# An antibody Fv against the Dickeya chrysanthemi proteinase inhibitor

A valine on a loop was the landmark of this site on the Dickeya chrysanthemi proteinase inhibitor: the starting antibody gathered nonpolar side chains around it and hydrogen-bonded to its backbone.

Target sequence: SSLRLPSAAELSGQWVLSGAEQHCDIRLNTDVLDGTTWKLAGDTACLQKLLPEAPVGWRPTPDGLTLTQADGSAVAFFSRNRDRYEHKLVDGSVRTLKKKA

Starting Fv: VH: QVQLQQSGPRLVRPSQTLSLTCAISGDSISKRLRVWSWIRQSPSRGLEWLGRTLYYKKWYNDYAVSVKSRITVNPDTSRNQFTLQLNSVTPEDTALYYCARDRGAAGSVYFEGFDYWGQGTLVTVSS VL: QSALTQPASVSGSPGQSITISCTGTSSDAGRLILVNWYQQHPDKAPKVLLYETFVRRSGVSSRFSGSKSGNTASLTISGLQAEDQADYHCSSYASNNILVFGGGTKLTVL

Folding the sequences together gives this model.
């Protein structure tokens, strides 16, 4: 079960990206962006404060969740820990992605 | 079309410094979501990741524990290249050295995989 | 220090399926995450086949697939062909920005 690839439908919906006392609302949509990548919506300016680039897509993985550029290249991989997804930046800071209740 | 072109000496004496250069064309060393690494390969150790350099607001370097005390990887933005310096070499450092690019994980502790590799440089460390 | 364990060699006949394993060998530093698989023909640089455990790179045949169970990742090659004869390497993170490779597996096609 922990090794099962979750579907886009299971992970879709409203999420919050958090870090450095900031929060960005994002939507993980089930509209296809490219291949096995789905569309992500969010405030570009907010996302650019928390990640190296503002993502526009996403995909599920067996170990977590990847946020992507338009061509499917990874912006950030978030490792799954129960209901919380974490991404560690090279400066040691952590970003957390959590689905809204 | 990204190309990584390696240069540097193929023979190095024990106790000297091994220096290799990787010149980049078709991409920029300081471009976001790019990680630039050195990897070596030998029959006894297989593939061994040595270290990386990447730009995310400033330059960062990470090195494998086995070589951390002897290695330096330096970016050179003006020449669009990066270098490997490995100090105090011994014959155990004899290997085929590659530079390589990882895309999509700059600013992250995780790699997506090396999609472009240099041509390789076989470096022999002997008297 | 953690390492990834692969079988030294595997063999198969054309048309068969084979599986190459990659097992984490220690504590937190050997935790198997974001496994990549590389194919390397003689005198060539490695070529990434799979990343993120089972995502195929563009242009890679669907005969190559990846999976993970517990602390073991697997590369499966179905419909084995002569050109599949090569060395295969896995990689994963050790702790904190450190990448490790497995020892490599030589695949012989009989």
């Amino acid at each position: 079960s922990s090794l099962r690839l979750p579907s886009a439908a299971e992970l879709s919906g409203q999420w919050v990206l958090s870090g450095a006392e900031q929060h960005c609302d994002i939507r993980l949509n089930t509209d296809v962006l490219d291949g096995t990548t789905w569309k992500l919506a969010g405030d570009t300016a907010c996302l650019q404060k928390l990640l190296p680039e503002a993502p526009v897509g996403w995909r599920p993985t067996p170990d977590g969740l990847t946020l992507t550029q338009a061509d499917g290249s990874a912006v950030a991989f978030f490792s799954r820990n129960r209901d919380r997804y974490e991404h560690k930046l090279v400066d040691g800071s952590v970003r957390t992605l959590k689905k809204k209740a | 079309q990204v190309q990584l072109q390696q240069s540097g000496p193929r023979l190095v004496r024990p106790s000297q410094t091994l220096s290799l250069t990787c010149a980049i064309s078709g991409d920029s060393i300081s471009k976001r979501l790019r990680v630039w690494s050195w990897i070596r390969q030998s029959p006894s150790r297989g593939l061994e990741w040595l270290g990386r350099t990447l730009y995310y607001k400033k330059w960062y370097n990470d090195y494998a524990v086995s070589v951390k005390s002897r290695i330096t990887v330096n970016p050179d933005t003006s020449r669009n290249q990066f270098t490997l310096q490995l100090n105090s070499v011994t014959p155990e450092d004899t290997a085929l050295y590659y530079c390589a690019r990882d895309r999509g994980a700059a600013g992250s502790v995780y790699f997506e995989g090396f999609d472009y590799w240099g041509q390789g440089t076989l470096v022999t460390v002997s008297s | 220090q953690s390492a990834l364990t692969q079988p030294a060699s595997v063999s198969g006949s054309p048309g068969q399926s084979i599986t190459i394993s990659c097992t984490g060998t220690s504590s937190d530093a050997g935790r198997l995450i974001l496994v990549n698989w590389y194919q390397q023909h003689p005198d060539k640089a490695p070529k990434v086949l799979l990343y993120e455990t089972f995502v195929r790179r563009s242009g890679v045949s669907s005969r190559f697939s990846g999976s993970k169970s517990g602390n073991t990742a697997s590369l499966t090659i179905s419909g084995l062909q002569a050109e599949d004869q090569a060395d295969y390497h896995c990689s994963s993170y050790a702790s904190n920005n450190i990448l490790v490779f497995g020892g490599g597996t030589k695949l012989t096609v009989l």

Every structure and outcome here was computed, and none was measured at the bench. Numbering is sequential along each chain; binder residues carry VH or VL, and unprefixed residues belong to the target.

That valine, V90, met VH L54, VH Y56 and VH Y60 of CDR-H2, while CDR-H3 made main-chain bonds to it and to K88. CDR-H1 covered P52 and E53, and VL formed salt bridges with R59 and D63.

## Round 1: VH R103Y/A105Y

As I read the prediction, VH R103Y/A105Y was a loss for binding. Both CDR-H3 positions had only grazed the target. VH Y103 now hydrogen-bonded to Q69 and S73, and VH Y105 lay along A74 to F77, but CDR-H1 lost its packing against E53. The rings may have disturbed more than they added, and the starting Fv remained the working design.

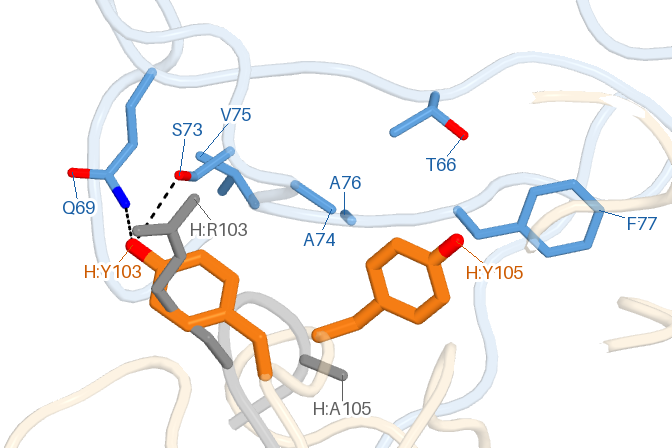
VH R103Y/A105Y near Q69 and S73 to F77, with old side chains gray, new ones orange and target residues blue. Each close-up shows one of several predicted models, with close polar atoms joined by dashes; the text counts only contacts that most of the models share.

## Round 2: VH R52V/V109Q

With VH R52V/V109Q engineered in, the target was predicted to find an essentially unchanged partner. VH V52 gave up a marginal CDR-H2 contact with V90. In CDR-H3, VH Q109 lost the valine's packing and backbone bond with K88. New nonpolar contacts at P52 and A74 may have compensated. Neither mutation was kept.

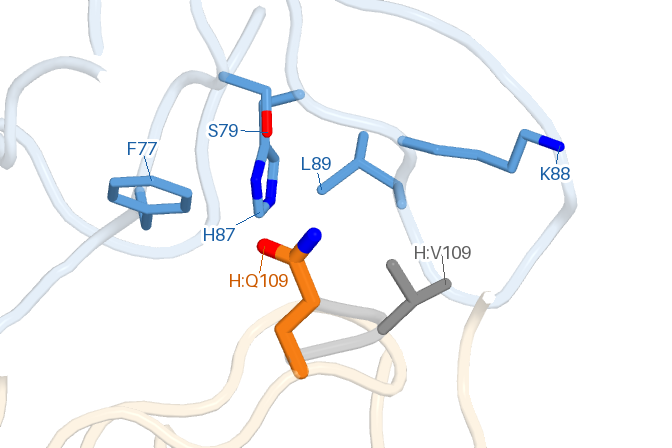
VH V109Q beside F77, S79, H87 and K88.

## Round 3: VH Y60H

The binder was changed by VH Y60H, and predicted binding was impaired. The CDR-H2 tyrosine had covered V90 and D91, whereas histidine reached only V90, and VH L54 slipped off that valine too. A smaller, more polar ring probably made a poorer cover for this loop, so tyrosine stayed.

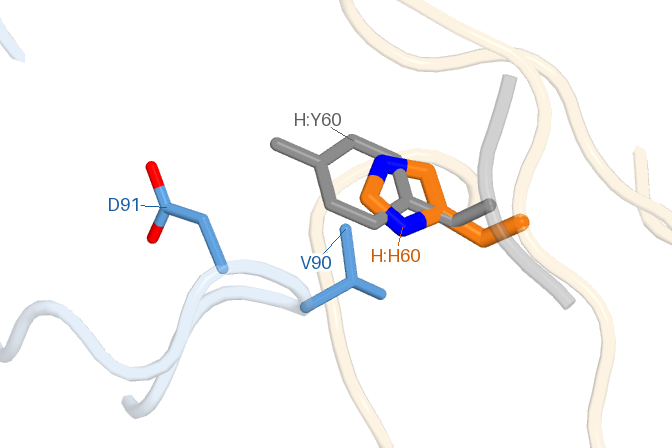
VH Y60H with V90 and D91.

## Round 4: VH R32K/S108P

To my eye, VH R32K/S108P was a non-event for modelled binding. The CDR-H1 lysine still rested against E53 but lacked the arginine's salt bridge to it and hydrogen bond to the P52 backbone. In CDR-H3, proline pressed on K88 and L89, which serine had merely brushed. The effects may have cancelled or both been small; the pair was left behind.

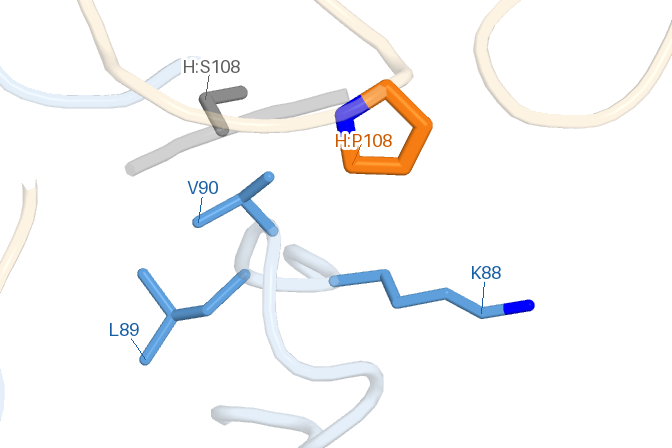
VH S108P by K88, L89 and V90, with the old binder laid onto the new pose.

## Round 5: VH S108P

Given VH S108P alone, the target was expected to hold the Fv about as well as before. Proline settled against V90, while neighbouring VH G107 lost its backbone bond there and CDR-H1 gained packing at P52. It looked like an even trade, and serine stayed.

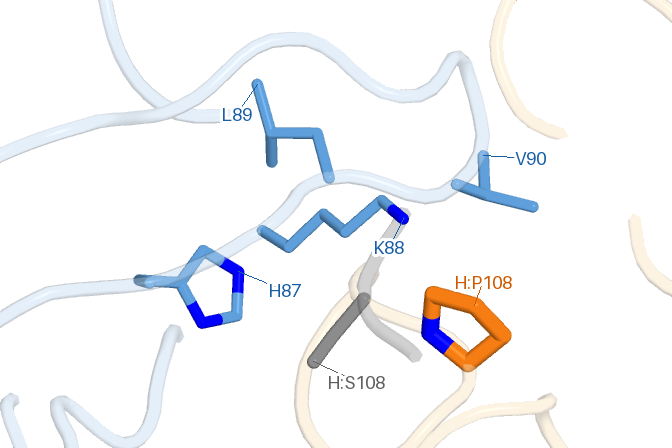
VH S108P alongside H87 to V90.

## Round 6: VH A106G/S108P

VH A106G/S108P went in, and what followed was weaker computed binding. Alanine had skimmed P52; the glycine backbone now bonded to V75 and H87. Proline hardly reached V90, and VH V109 lost its packing against K88. Since proline alone had been neutral, I suspect that a flexible residue so near a rigid one reshaped the loop unfavorably. The pair was dropped.

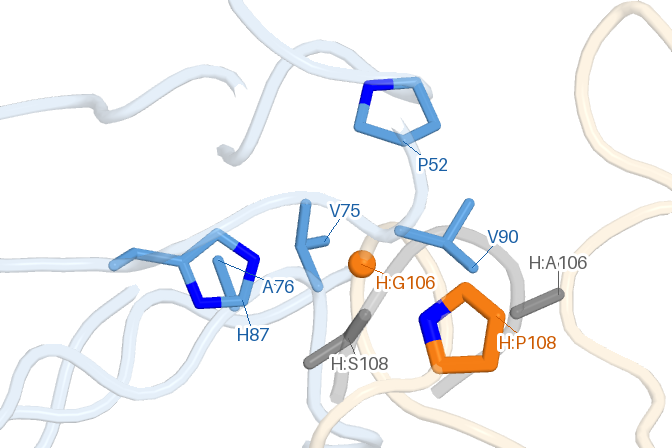
VH A106G/S108P among P52, V75, H87 and V90, with the old binder superposed on the new pose.

## Round 7: VH S108P / VL N96S

The way I see it, VH S108P / VL N96S made no real difference to predicted binding. The shorter CDR-L3 serine lost the asparagine's hydrogen bond to K88, and the proline sat loosely beside K88 to V90. That bond was apparently worth little, as is common when water can substitute. The working design stood.

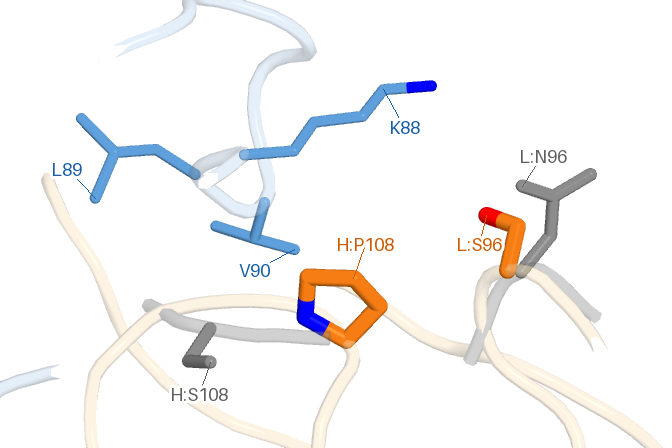
VH S108P / VL N96S near K88 to V90, with the old binder overlaid on the new pose.

## Round 8: VH G107I / VL Y51Q

Carrying VH G107I / VL Y51Q, the Fv was modelled as neither a tighter nor a looser partner. Isoleucine preserved the glycine's backbone bond to V90 and added contact with P52 and L89. The framework glutamine, like the tyrosine, only skirted R59. CDR-H1 lost some packing at E53 and Q69, perhaps offsetting the additions, and neither mutation was retained.

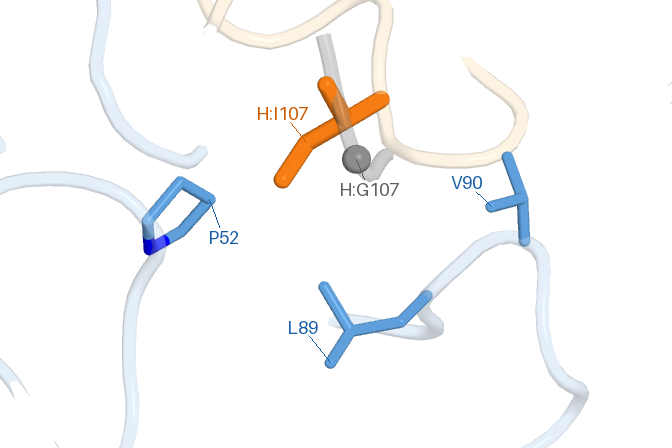
VH G107I with P52, L89 and V90.

## Round 9: VH A105Y/S108N

The binder took on VH A105Y/S108N, with no net effect on predicted binding. Both positions went from glancing to substantial contact: tyrosine lay among P52, V75, A76, H87 and L89, and asparagine made a backbone bond with K88. However, V90 lost its contact with VH L54 and its bond to VH G107, so the grip seemed merely to have moved. The pair was set aside.

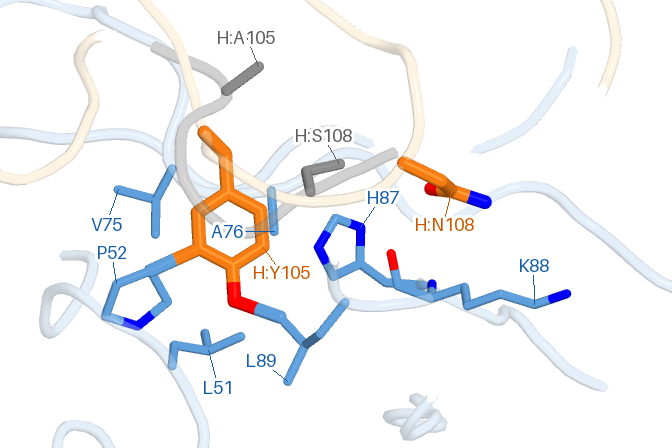
VH A105Y/S108N amid P52, V75, A76 and H87 to L89.

## Round 10: VH A106M / VL L34I

I read VH A106M / VL L34I as a loss for computed binding. Methionine engaged P52 more fully than alanine had, and the CDR-L1 isoleucine met F77 as leucine had. CDR-H3 rearranged its backbone bonds, losing the one from VH G107 to V90, and VH V109 no longer leaned on K88. Crowding by methionine is plausible, though neither mutation was tested alone. Both were discarded.

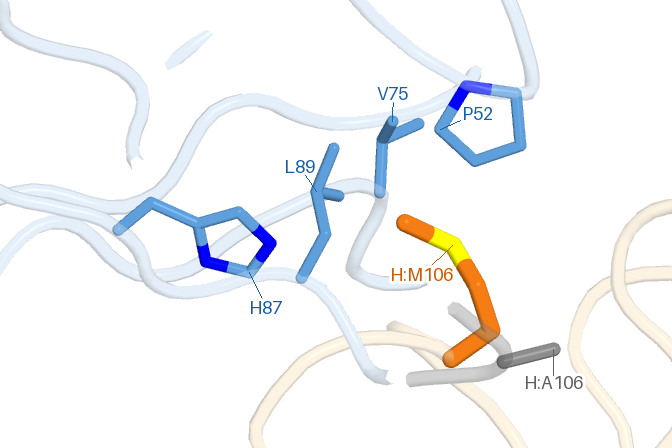
VH A106M near P52, V75, H87 and L89.

## Round 11: VH A105G/A106G

With VH A105G/A106G built in, the target was predicted to find a tighter partner. The alanines had lightly touched A74 and P52, and the glycines were similarly loose against V75, P52 and V90. A distant new backbone bond, from VL G70 to S1, hardly explains the result. Perhaps glycine let CDR-H3 sit with less strain. This became the working design.

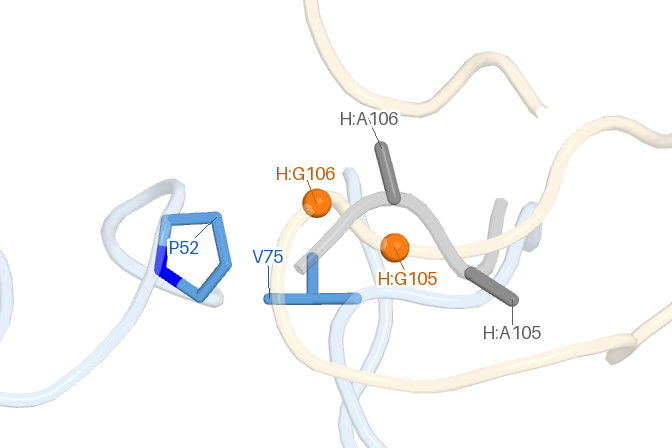
VH A105G/A106G beside P52 and V75.

## Round 12: VH F111N / VL N96Y

Next came VH F111N / VL N96Y, and modelled binding stayed about level. Neither position had a persistent target contact in the working design. The CDR-H3 asparagine now met A74, while the tyrosine spread over K88, L89, V90 and G92 and hydrogen-bonded to the V90 backbone. The contacts do not explain why this brought no benefit, and the pair was not adopted.

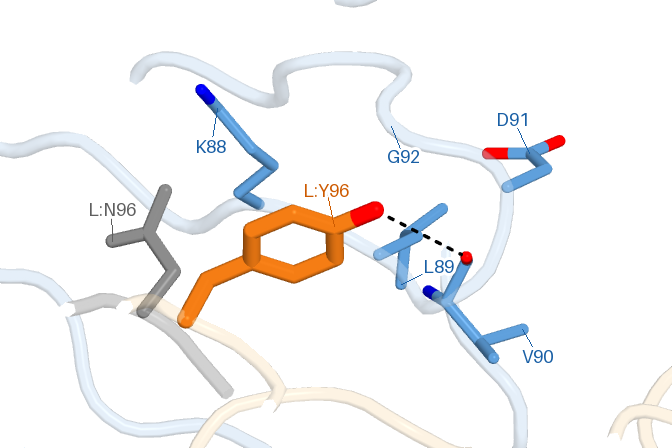
VL N96Y along K88 to G92.

## Round 13: VH R103G

As I see it, VH R103G was a gain for predicted binding. In the working design, this arginine had made a salt bridge with D71 and a hydrogen bond to S73. Glycine surrendered both and only grazed A74, but VH V109 now nestled against L89 and V90. I infer that the long, charged side chain had held the loop back from a better hydrophobic fit. The mutation was carried forward.

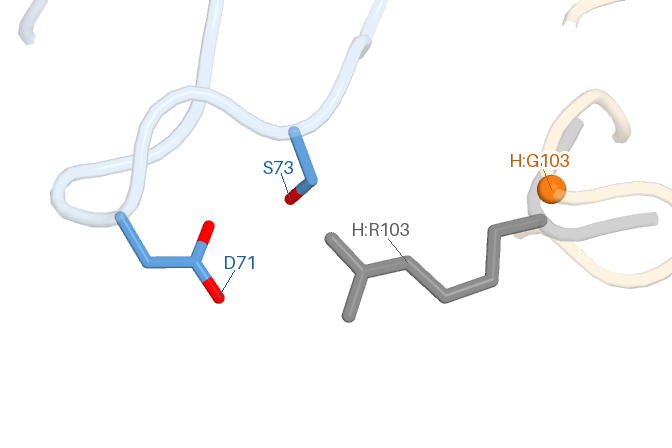
VH R103G with D71 and S73.

## Round 14: VL F54M

With VL F54M, the Fv was expected to be a slightly tighter partner. The CDR-L2 methionine lay against L5 and P62, just as phenylalanine had, while VL Y51 gained contact with R59 and VH L33 with V75. A pliable side chain may have suited this nonpolar patch a little better than a rigid ring. It joined the working design.

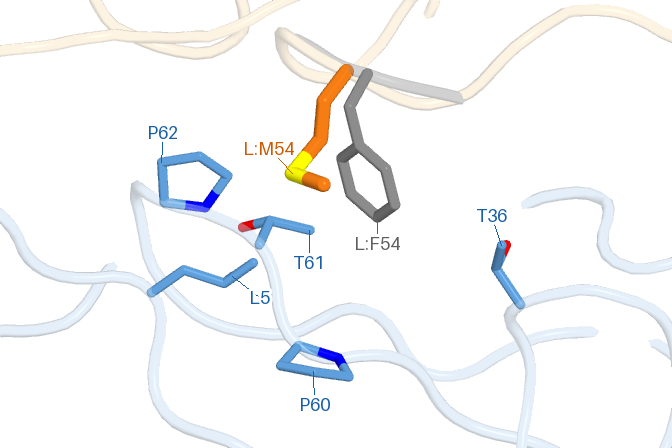
VL F54M near L5, T36 and P60 to P62.

## Round 15: VH S108L

The binder was changed by VH S108L, and a large fall in predicted binding followed. Leucine pressed against K88, L89 and V90, where serine had sat lightly. Meanwhile VH L33 lost Q69 and V75, and VH R32 lost its bond to the P52 backbone. Bulk here may have levered CDR-H1 out of place. Serine was retained.

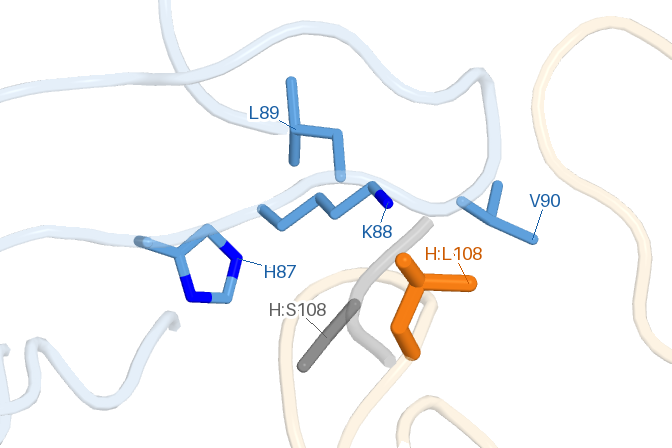
VH S108L beside H87 to V90.

## Round 16: VH S108P

By my reading, VH S108P on this working design was a severe loss for modelled binding. Proline again exchanged serine's light touch for packing against V90, costing that valine its bond to VH G107 and its contact with VH L54. The same losses had been tolerated in round 5, so they cannot be the whole explanation. Together with round 6, this suggests that proline was a poor fit once the loop held more glycine. It was rejected.

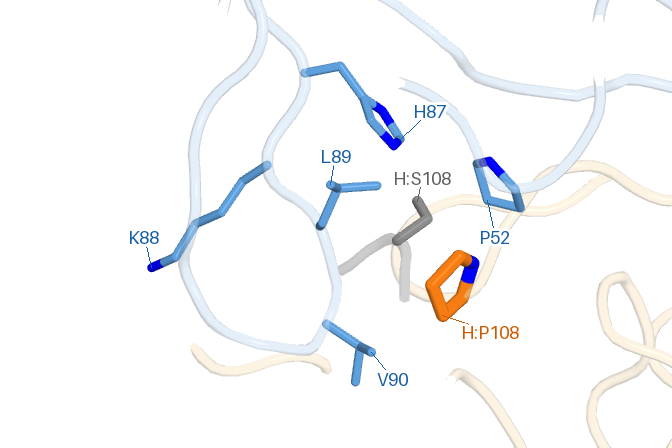
VH S108P with P52 and H87 to V90.

## Round 17: VH G107V

Offered VH G107V, the target was predicted to find much the same partner. Like isoleucine earlier, valine kept the backbone bond to V90 and reached P52 and L89. VH V109, however, let go of L89 and V90, so one hydrophobic contact seemingly replaced another. Glycine stayed.

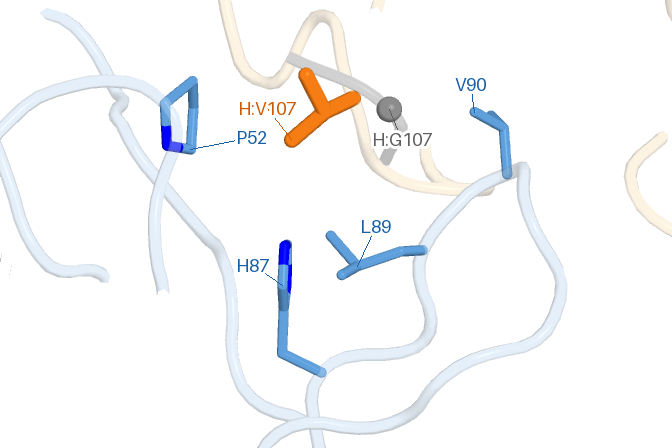
VH G107V among P52, H87, L89 and V90.

## Round 18: VH G107A/E112D

VH G107A/E112D was introduced, and computed binding suffered. Alanine maintained the V90 backbone bond and added contact with P52, while the shorter CDR-H3 aspartate largely lost the glutamate's contact with A74. VH V109 again left L89 and V90. Because larger residues had been tolerated in place of VH G107, I suspect the aspartate, though it was never isolated. Neither was kept.

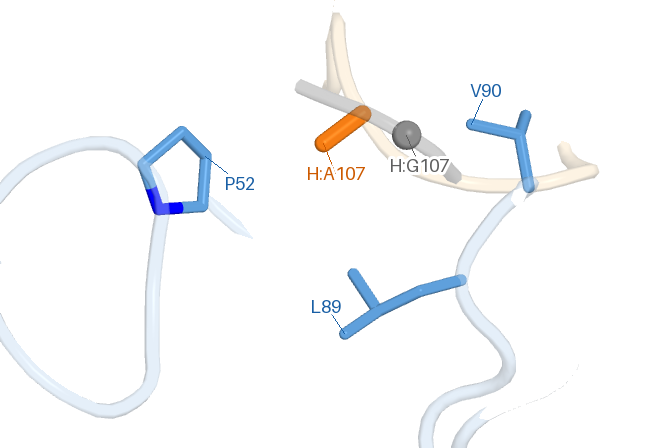
VH G107A near P52, L89 and V90.

## The final design

The best design carried VH R103G/A105G/A106G and VL F54M. It was predicted to bind far better than the starting Fv, with a confidently modelled interface.

Final Fv: VH: QVQLQQSGPRLVRPSQTLSLTCAISGDSISKRLRVWSWIRQSPSRGLEWLGRTLYYKKWYNDYAVSVKSRITVNPDTSRNQFTLQLNSVTPEDTALYYCARDGGGGGSVYFEGFDYWGQGTLVTVSS VL: QSALTQPASVSGSPGQSITISCTGTSSDAGRLILVNWYQQHPDKAPKVLLYETMVRRSGVSSRFSGSKSGNTASLTISGLQAEDQADYHCSSYASNNILVFGGGTKLTVL

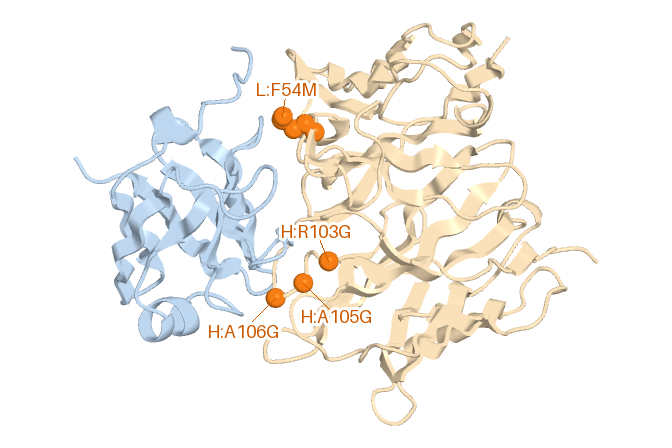
The whole final complex, with the target pale blue, the binder pale orange and the side chains that differ from the start as orange spheres.

## What this target wants

The predictions favor a nonpolar enclosure for L89 and V90, supplied by VH L54, VH Y56, VH Y60 and VH V109, with main-chain bonds from VH G107 to V90 and from VH V109 to K88. Around it, VH R32 and VH L33 covered the P52 region, and VH Y110 and VL L34 gave F77 hydrophobic partners. Complementary charges completed the interface, VL E52 facing R59 and VL K68 facing D63, while VL M54 was slightly preferred over phenylalanine at L5 and P62. Many of these positions were never varied, so their roles rest on the modelled structure alone.

Most clearly, the predictions favor glycines from VH 103 to 107, followed by a small serine at VH 108. In that setting they argue strongly against leucine or proline at VH 108. They also disfavor histidine at VH 60 and, less certainly, a shorter acid at VH 112. Larger CDR-H3 side chains repeatedly added contacts without improving predicted affinity, so the favored binder keeps this stretch lean, probably leaving its neighbours room to settle against the target.